Design review of a minibinder against a deazaflavin-dependent oxidoreductase

The target is a nitroreductase family deazaflavin-dependent oxidoreductase from Actinomycetes.

Target sequence: MTDDRSSRVANLAARLLRTRWLVRAPIWIFRAGLGGVFGQRLLMLEHVGRKSRQPRYVVLEVVDRTETGYVLAAGFGERTQWLRNLDAHPGAHVSIGVRSRIPVEARRLTPAEAAETLQRYAARNPRAWAKLRPVFERTLGAPISESGTTLPMVALTETSPDA

Starting binder sequence: SISLPEQALIYSYAFLSLIDAKIAGASKATIKAKADRFEKELANLFDVIDEADKKDPDDEELNDIKQYSRFLYRLYAMIFGS

Folding the sequences together gives this model.
């Protein structure tokens, strides 16, 4: 074997380490308290892994803001890990803007609620929606329209500790 | 054939190249060409994700890359889709 083979393995290992760091960098930005750079359009979800029972973190787009919370979409459909985790353990926390670890409770939207949410998103963000819709359809594996969709969506409602 | 982490890096570099061009005030034609390249690399990444998903849908690296792929695309859409 030659030094060239050893060098290729070392280069692959370095690439894998850089990729692992890079793909998790958005989480570290939020955990360092710097999530405000993303405004109100992205949040970090802290939730319970259904198998590990440990905290899991994911950064997601806010598709809609409500008086009591936020709406998220699972673009990879029902197999989406954070979605399945919330099905098992609906209590979670959200960091958004300068706010950190806001307690929330997850609820699945009905298809009618999902369609209405997408209608509002498309109306507010027509250029962004034109770019996002084909990506949602690609990862969902099904067409999406504002009149009806199988795109799984979740409402996160801020919980009041006084309850 | 390209590995999942290698394609994720290529996708990331395409985004950075597009961002560099925007900051530099590049022409509309240059921005479009780089945006087209970025979207092609996303499509390539989704193909690699699909193959990895068949093998082990619970793989932690796969799921991290899935979420990262959407995060970066959402940034792209916010910057270039408003």
């Amino acid at each position: 074997m030659t030094d060239d083979r050893s060098s290729r393995v070392a280069n692959l290992a370095a690439r894998l380490l850089r990729t692992r760091w890079l793909v998790r960098a958005p989480i570290w930005i939020f955990r360092a308290g710097l999530g405000g750079v993303f405004g109100q359009r992205l949040l970090m979800l802290e939730h319970v892994g259904r198998k590990s029972r440990q905290p899991r973190y994911v950064v997601l787009e806010v598709v809609d803001r409500t008086e009591t919370g936020y709406v998220l979409a699972a673009g990879f459909g029902e197999r989406t890990q954070w979605l399945r985790n919330l099905d098992a353990h609906p209590g979670a926390h959200v960091s958004i803007g300068v706010r950190s670890r806001i307690p929330v409770e997850a609820r699945r939207l009905t298809p009618a609620e999902a369609a209405e949410t997408l209608q509002r998103y498309a109306a507010r963000n027509p250029r962004a929606w034109a770019k996002l819709r084909p990506v949602f359809e690609r990862t969902l594996g099904a067409p999406i329209s504002e009149s009806g969709t199988t795109l799984p969506m979740v409402a996160l409602t801020e919980t009041s500790p006084d309850a | 054939s390209i590995s999942l982490p290698e394609q994720a890096l290529i996708y990331s570099y395409a985004f950075l190249s597009l961002i560099d061009a925007k900051i530099a005030g590049a022409s509309k034609a240059t921005i479009k060409a780089k945006a087209d390249r970025f979207e092609k690399e996303l499509a390539n990444l989704f193909d690699v994700i699909d193959e990895a998903d068949k093998k082990d849908p619970d793989d932690e690296e796969l799921n991290d890359i899935k979420q990262y792929s959407r995060f970066l695309y959402r940034l792209y859409a916010m910057i270039f889709g408003s």

All structures and binding outcomes here are computer predictions rather than measurements.

The starting binder is the initial reference. Phe46Ala changes a helix 2 residue that rests on target Phe76, Val135, Arg138 and Thr139. Introducing it sharply decreases predicted affinity. No reliable bound arrangement emerges, probably because alanine is too small to cover this largely nonpolar patch.

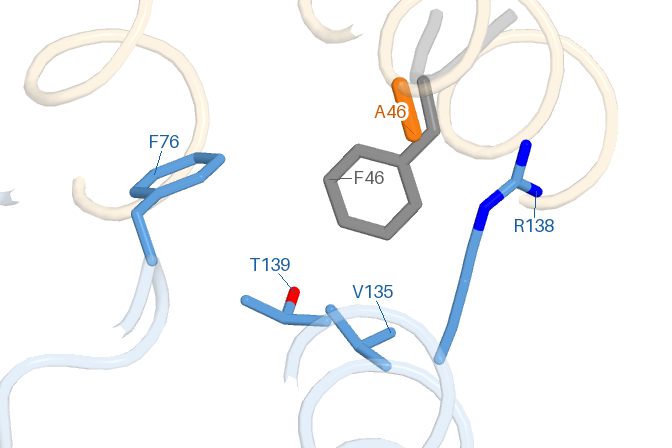
Phe46Ala beside target Phe76, Val135, Arg138 and Thr139, with the old side chain gray, the new one orange and target residues blue. Only one of the repeated predictions is pictured each time, with dashes for its possible hydrogen bonds; some don't hold up in repeat predictions, and the text doesn't count them.

Phe46Tyr adds a hydroxyl to the same ring. With it, the binder's modelled hold is about unchanged. Tyrosine loses target Phe76 but keeps the other partners, suggesting that its bulk suffices. The reference keeps phenylalanine.

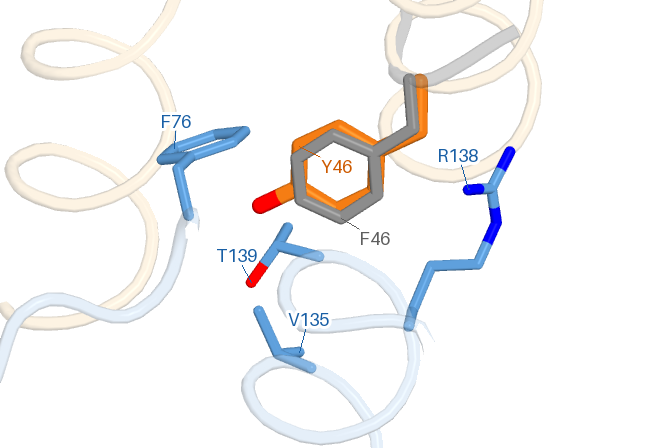
Phe46Tyr beside target Phe76, Val135, Arg138 and Thr139.

Glu6Leu/Pro57Leu replaces a helix 1 glutamate paired with target Arg15 and a loop proline that grazes target Arg79 and Gln81. For predicted binding, the pair is strongly detrimental. The binder finds no dependable placement. Losing either the salt bridge or the loop's stiffness could be responsible.

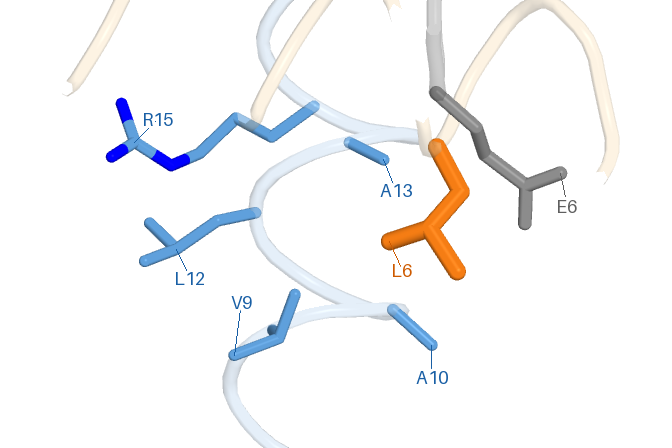
Glu6Leu near target Leu12, Ala13 and Arg15.

Tyr68Ile changes a helix 3 residue lying against target Leu22 and Val23. Introducing it greatly lowers predicted affinity, leaving no trustworthy model of the complex. Isoleucine is hydrophobic, but its shorter, branched shape may be unable to replace a flat ring here.

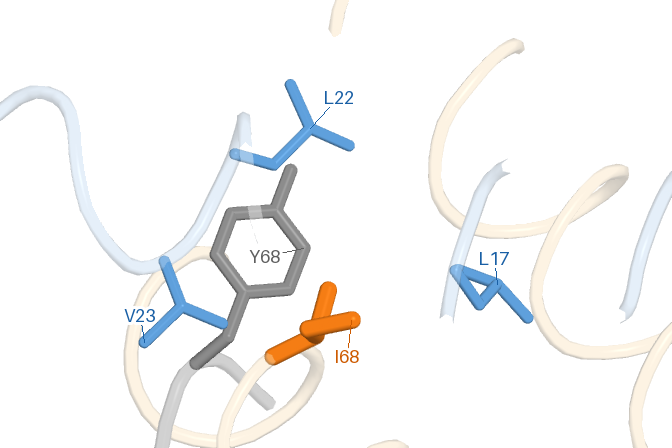
Tyr68Ile near target Leu17, Leu22 and Val23.

Glu60Ser, in helix 3, replaces the salt-bridge partner of target Arg56. With this change, the predicted hold loosens greatly. The binder's position becomes uncertain, plausibly because serine has neither the charge nor the reach to engage the arginine.

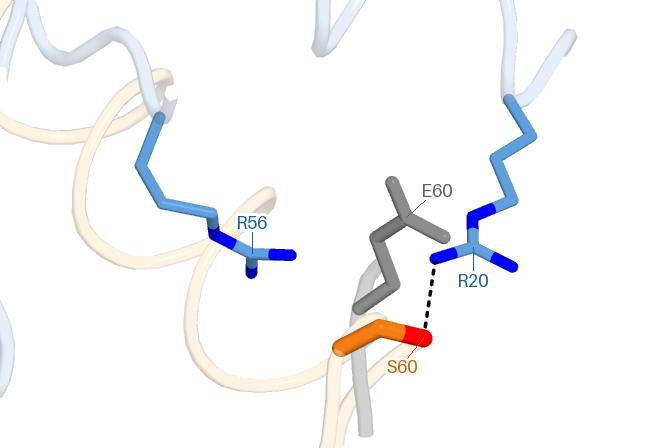
Glu60Ser near target Arg20 and Arg56.

Asp53Leu, in helix 2, replaces the partner of target Arg79. As far as predicted binding goes, it is highly detrimental. No convincing complex forms, and the likely cost is losing an acid beside a positive charge.

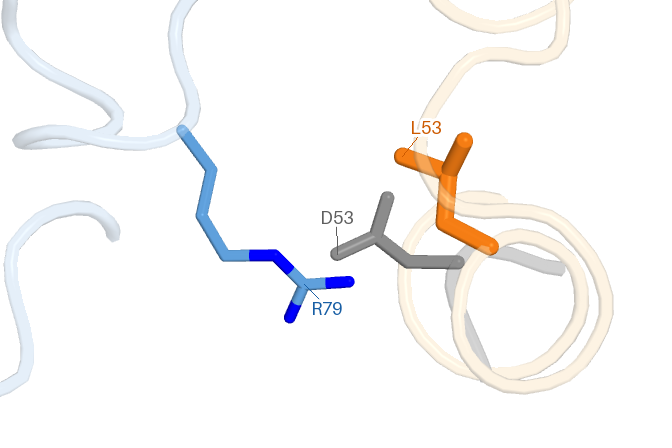
Asp53Leu, overlaid on the reference's pose, beside target Arg79.

Arg70Met changes a helix 3 residue that touches target Gly75, Phe76 and Phe136 and hydrogen-bonds to Thr139. Introducing it increases predicted affinity. Methionine gives up the hydrogen bond, keeps the other contacts and adds target Val135. A flexible, uncharged chain probably suits this hydrophobic site better than a charge that is costly to bury. This design becomes the reference.

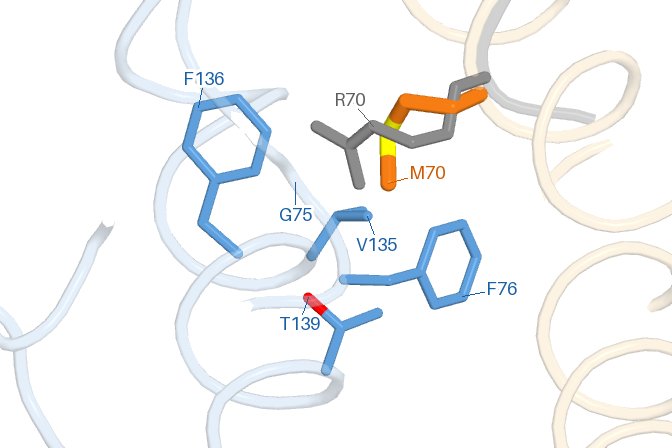
Arg70Met among target Gly75, Phe76, Val135, Phe136 and Thr139.

Glu61Gln/Met78Glu alters helix 3, where the glutamate brushes target Arg20 and the methionine lies on target Arg41 and Leu42. With both, the modelled hold stays much the same. Binder Gln61 has no persistent partner, and Glu78 only skims target Arg41, Asn125 and Ala128. The lost packing seems dispensable or is offset elsewhere. Neither change is kept.

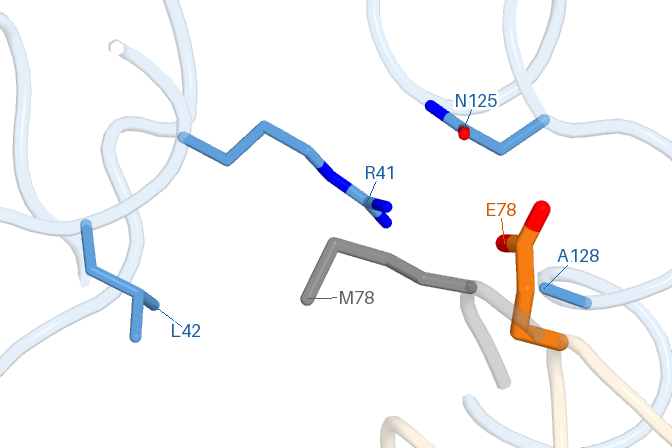
Met78Glu near target Arg41, Leu42, Asn125 and Ala128.

Asp50Leu replaces a helix 2 residue that forms a salt bridge with target Arg138. For predicted binding, it is roughly neutral and is not adopted. Leucine makes only glancing contact with the arginine. New helix 1 contacts with target Arg18 may compensate, or this bridge may simply matter little.

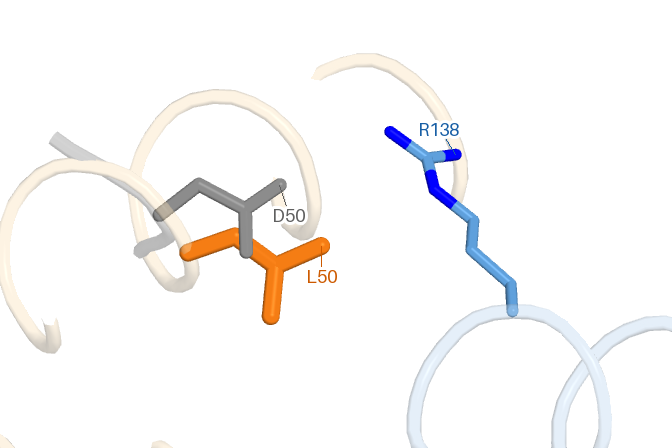
Asp50Leu beside target Arg138.

Glu39Gly changes a helix 2 residue that paired with target Lys131 in the starting binder but has no stable partner in the reference. Introducing it decreases predicted affinity. Glycine has no partner either, so contacts do not explain the loss. Its flexibility may weaken the helix.

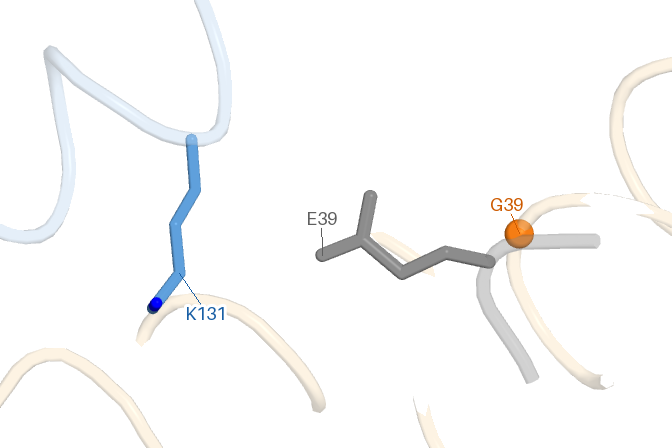
Glu39Gly near target Lys131.

Asp53Ser/Tyr73Trp replaces the partner of target Arg79 and a helix 3 tyrosine that contacts target Lys131, Leu132 and Val135 and hydrogen-bonds to the Lys131 backbone. With the pair, the predicted hold loosens. Serine loses the salt bridge, while tryptophan keeps the hydrogen bond but loses Leu132. The result fits the earlier cost of replacing binder Asp53, though either change could contribute.

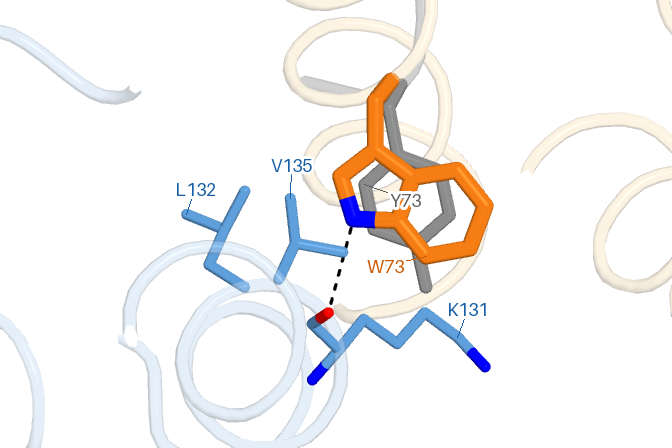
Tyr73Trp beside target Lys131, Leu132 and Val135.

Phe46Leu/Tyr68Phe changes the rings resting on the target's Phe76/Val135/Arg138/Thr139 patch and its Leu22/Val23 patch, respectively. As far as predicted binding goes, the pair is beneficial. Binder Leu46 retains all but Val135, Phe68 keeps both partners, and binder Glu39 again pairs with target Lys131. Leucine apparently supplies the bulk alanine lacked, and phenylalanine preserves the ring isoleucine lacked. Neither can be credited alone, and both enter the reference.

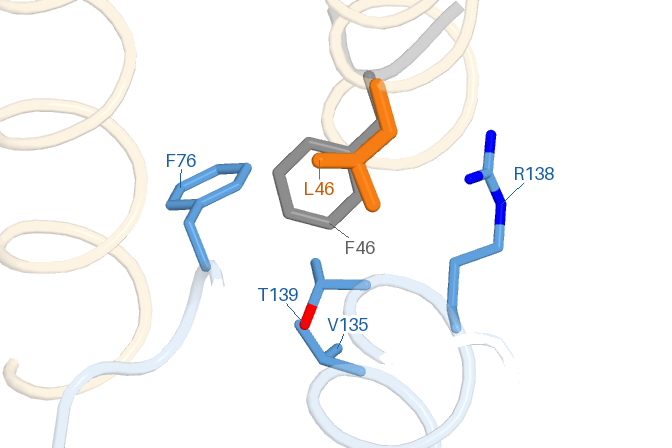
Phe46Leu beside target Phe76, Val135, Arg138 and Thr139.

Tyr76Phe/Phe80Leu changes two helix 3 residues near target Lys131, which the tyrosine leans on and hydrogen-bonds to and the phenylalanine just brushes. Introducing the pair leaves predicted affinity essentially unchanged. Binder Phe76 keeps the packing without the hydrogen bond, suggesting that the hydroxyl is expendable, and Leu80 grazes target Arg127 and Lys131. The reference stands.

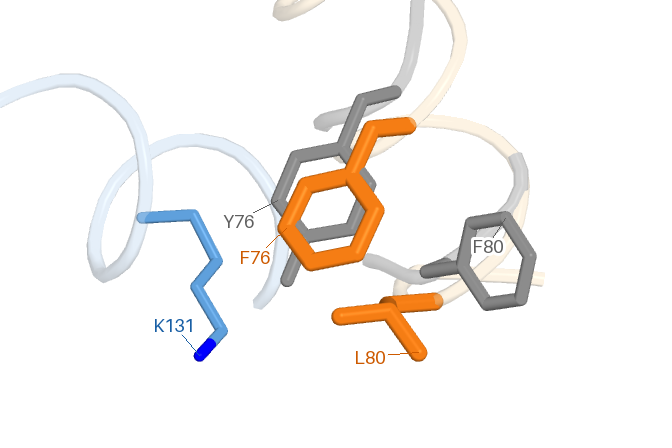
Tyr76Phe and Phe80Leu beside target Lys131.

Glu60Arg/Tyr76Phe reverses the charge facing target Arg56 and again removes the hydroxyl bonded to target Lys131. With these changes, the modelled hold loosens. Binder Phe76 still lies on the lysine, but Arg60 now sits near a like charge. The reversal is the likelier cause, since Tyr76Phe was tolerated in the previous pair and Glu60Ser was costly alone.

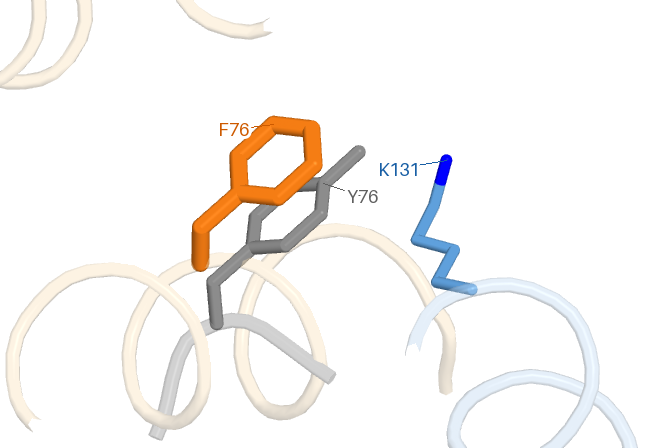
Tyr76Phe beside target Lys131.

Leu9Asp/Gly81Lys replaces a helix 1 leucine touching target Arg15 and a tail glycine whose backbone hydrogen-bonds to that of target Ala128. For predicted binding, the pair is detrimental. Aspartate gains a salt bridge to target Arg18 and a hydrogen bond to Thr19, but lysine loses the backbone bond and approaches target Arg41. That loss and the repulsion may outweigh the new polar contacts, though the effects are not separated.

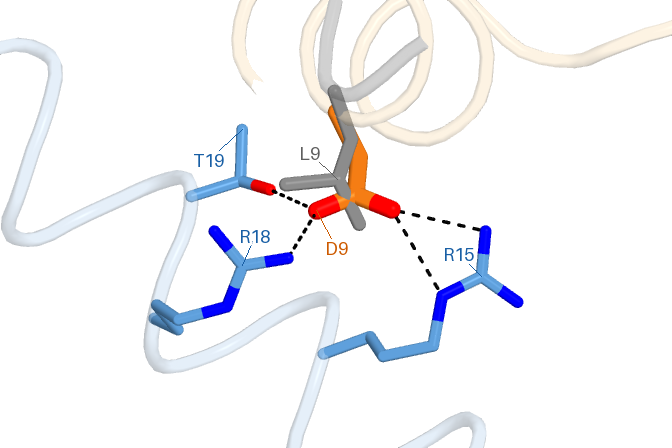
Leu9Asp beside target Arg15, Arg18 and Thr19.

Asn63Asp/Gly81Phe changes a helix 3 asparagine resting on target Gln81 and the same glycine bonded to target Ala128. Introducing the pair increases predicted affinity. Aspartate keeps its contact, while phenylalanine preserves the backbone bond and adds packing on target Arg127 and Lys131. The ring may cover their nonpolar stems, and the extra acid may suit this basic surface, but the individual shares are unknown. Both changes enter the reference.

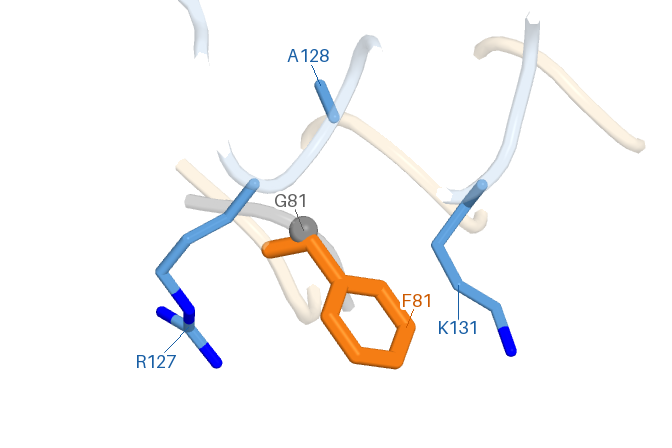
Gly81Phe beside target Arg127, Ala128 and Lys131.

Arg74Asn shortens a helix 3 residue that touches target Phe136 and forms a salt bridge with target Glu61. With it, the predicted hold is about the same. Asparagine still touches the glutamate but loses the bridge and the phenylalanine contact, so these seem to add little net benefit. The reference keeps arginine.

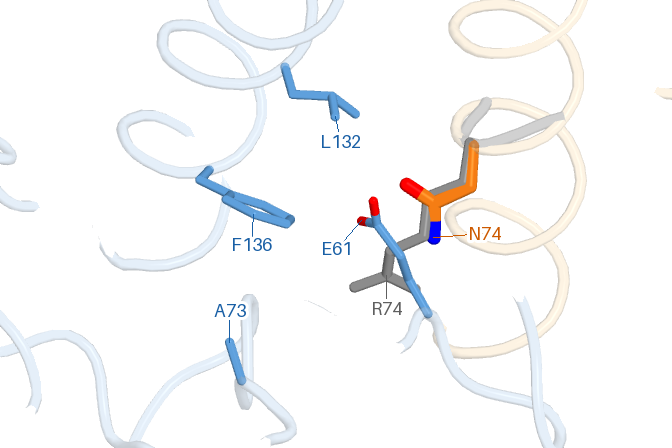
Arg74Asn near target Glu61, Ala73, Leu132 and Phe136.

Leu9Tyr/Tyr73Arg replaces the leucine now lying on target Arg15, Arg18 and Thr19 and the tyrosine against target Lys131, Leu132 and Val135. As far as predicted binding goes, the pair is detrimental. Binder Tyr9 retains only Arg15. Arg73 keeps the old contacts, including the backbone hydrogen bond, but the binder's tail loses its bonds to target Arg127. Poorer helix 1 packing or a positive charge beside target Lys131 could be responsible.

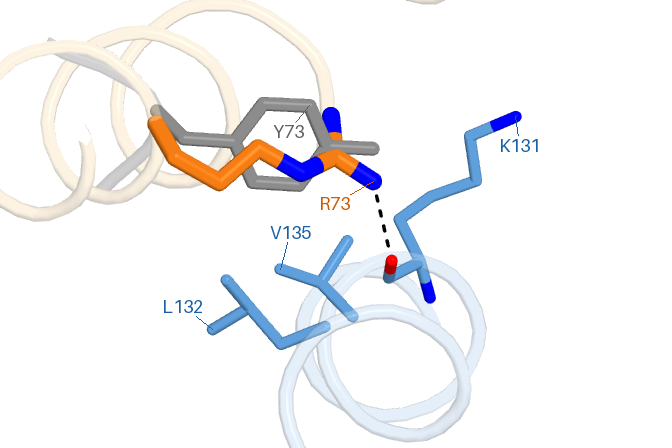
Tyr73Arg beside target Lys131, Leu132 and Val135.

The best design is Phe46Leu/Asn63Asp/Tyr68Phe/Arg70Met/Gly81Phe. It is predicted to bind far better than the starting binder, with a confidently modelled interface.

Final binder sequence: SISLPEQALIYSYAFLSLIDAKIAGASKATIKAKADRFEKELANLLDVIDEADKKDPDDEELDDIKQFSMFLYRLYAMIFFS

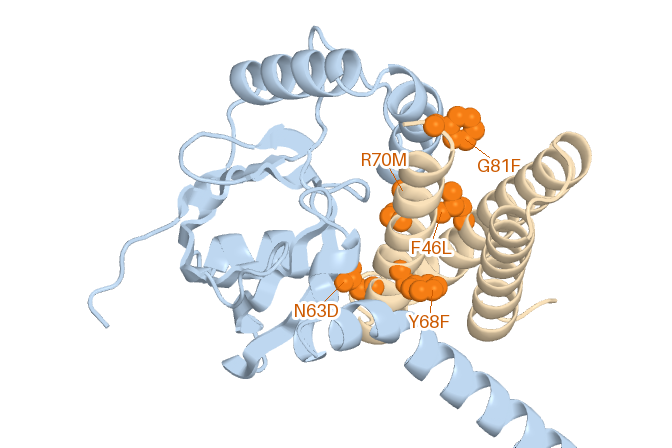
The final complex, with the target pale blue, the binder pale orange and side chains that differ from the start as orange spheres.

The predictions favor hydrophobic coverage surrounded by acids. Binder position 46 needs a sizeable side chain near target Phe76, Arg138 and Thr139, position 68 an aromatic ring on target Leu22 and Val23, and position 70 does better with methionine than arginine against target Phe76, Val135 and Phe136. Binder Phe71, never varied, covers target Pro26, Phe38, Leu42 and Val59. Binder Phe81 and Asp63 are favored as a pair, and Leu9 and Tyr73 are worth retaining, although they were only changed alongside other residues.

Among the acids, the predictions most clearly favor binder Glu60 facing target Arg56, and Asp53, although its bridge to target Arg79 is absent from the final model. Binder Glu6 facing target Arg15 has less direct support, while Asp50, Arg74 and the Tyr76 hydroxyl appear negotiable. The predictions argue against alanine at binder position 46, isoleucine at 68 and glycine at 39, and, less conclusively, against new positive charges beside the target's arginines and lysines.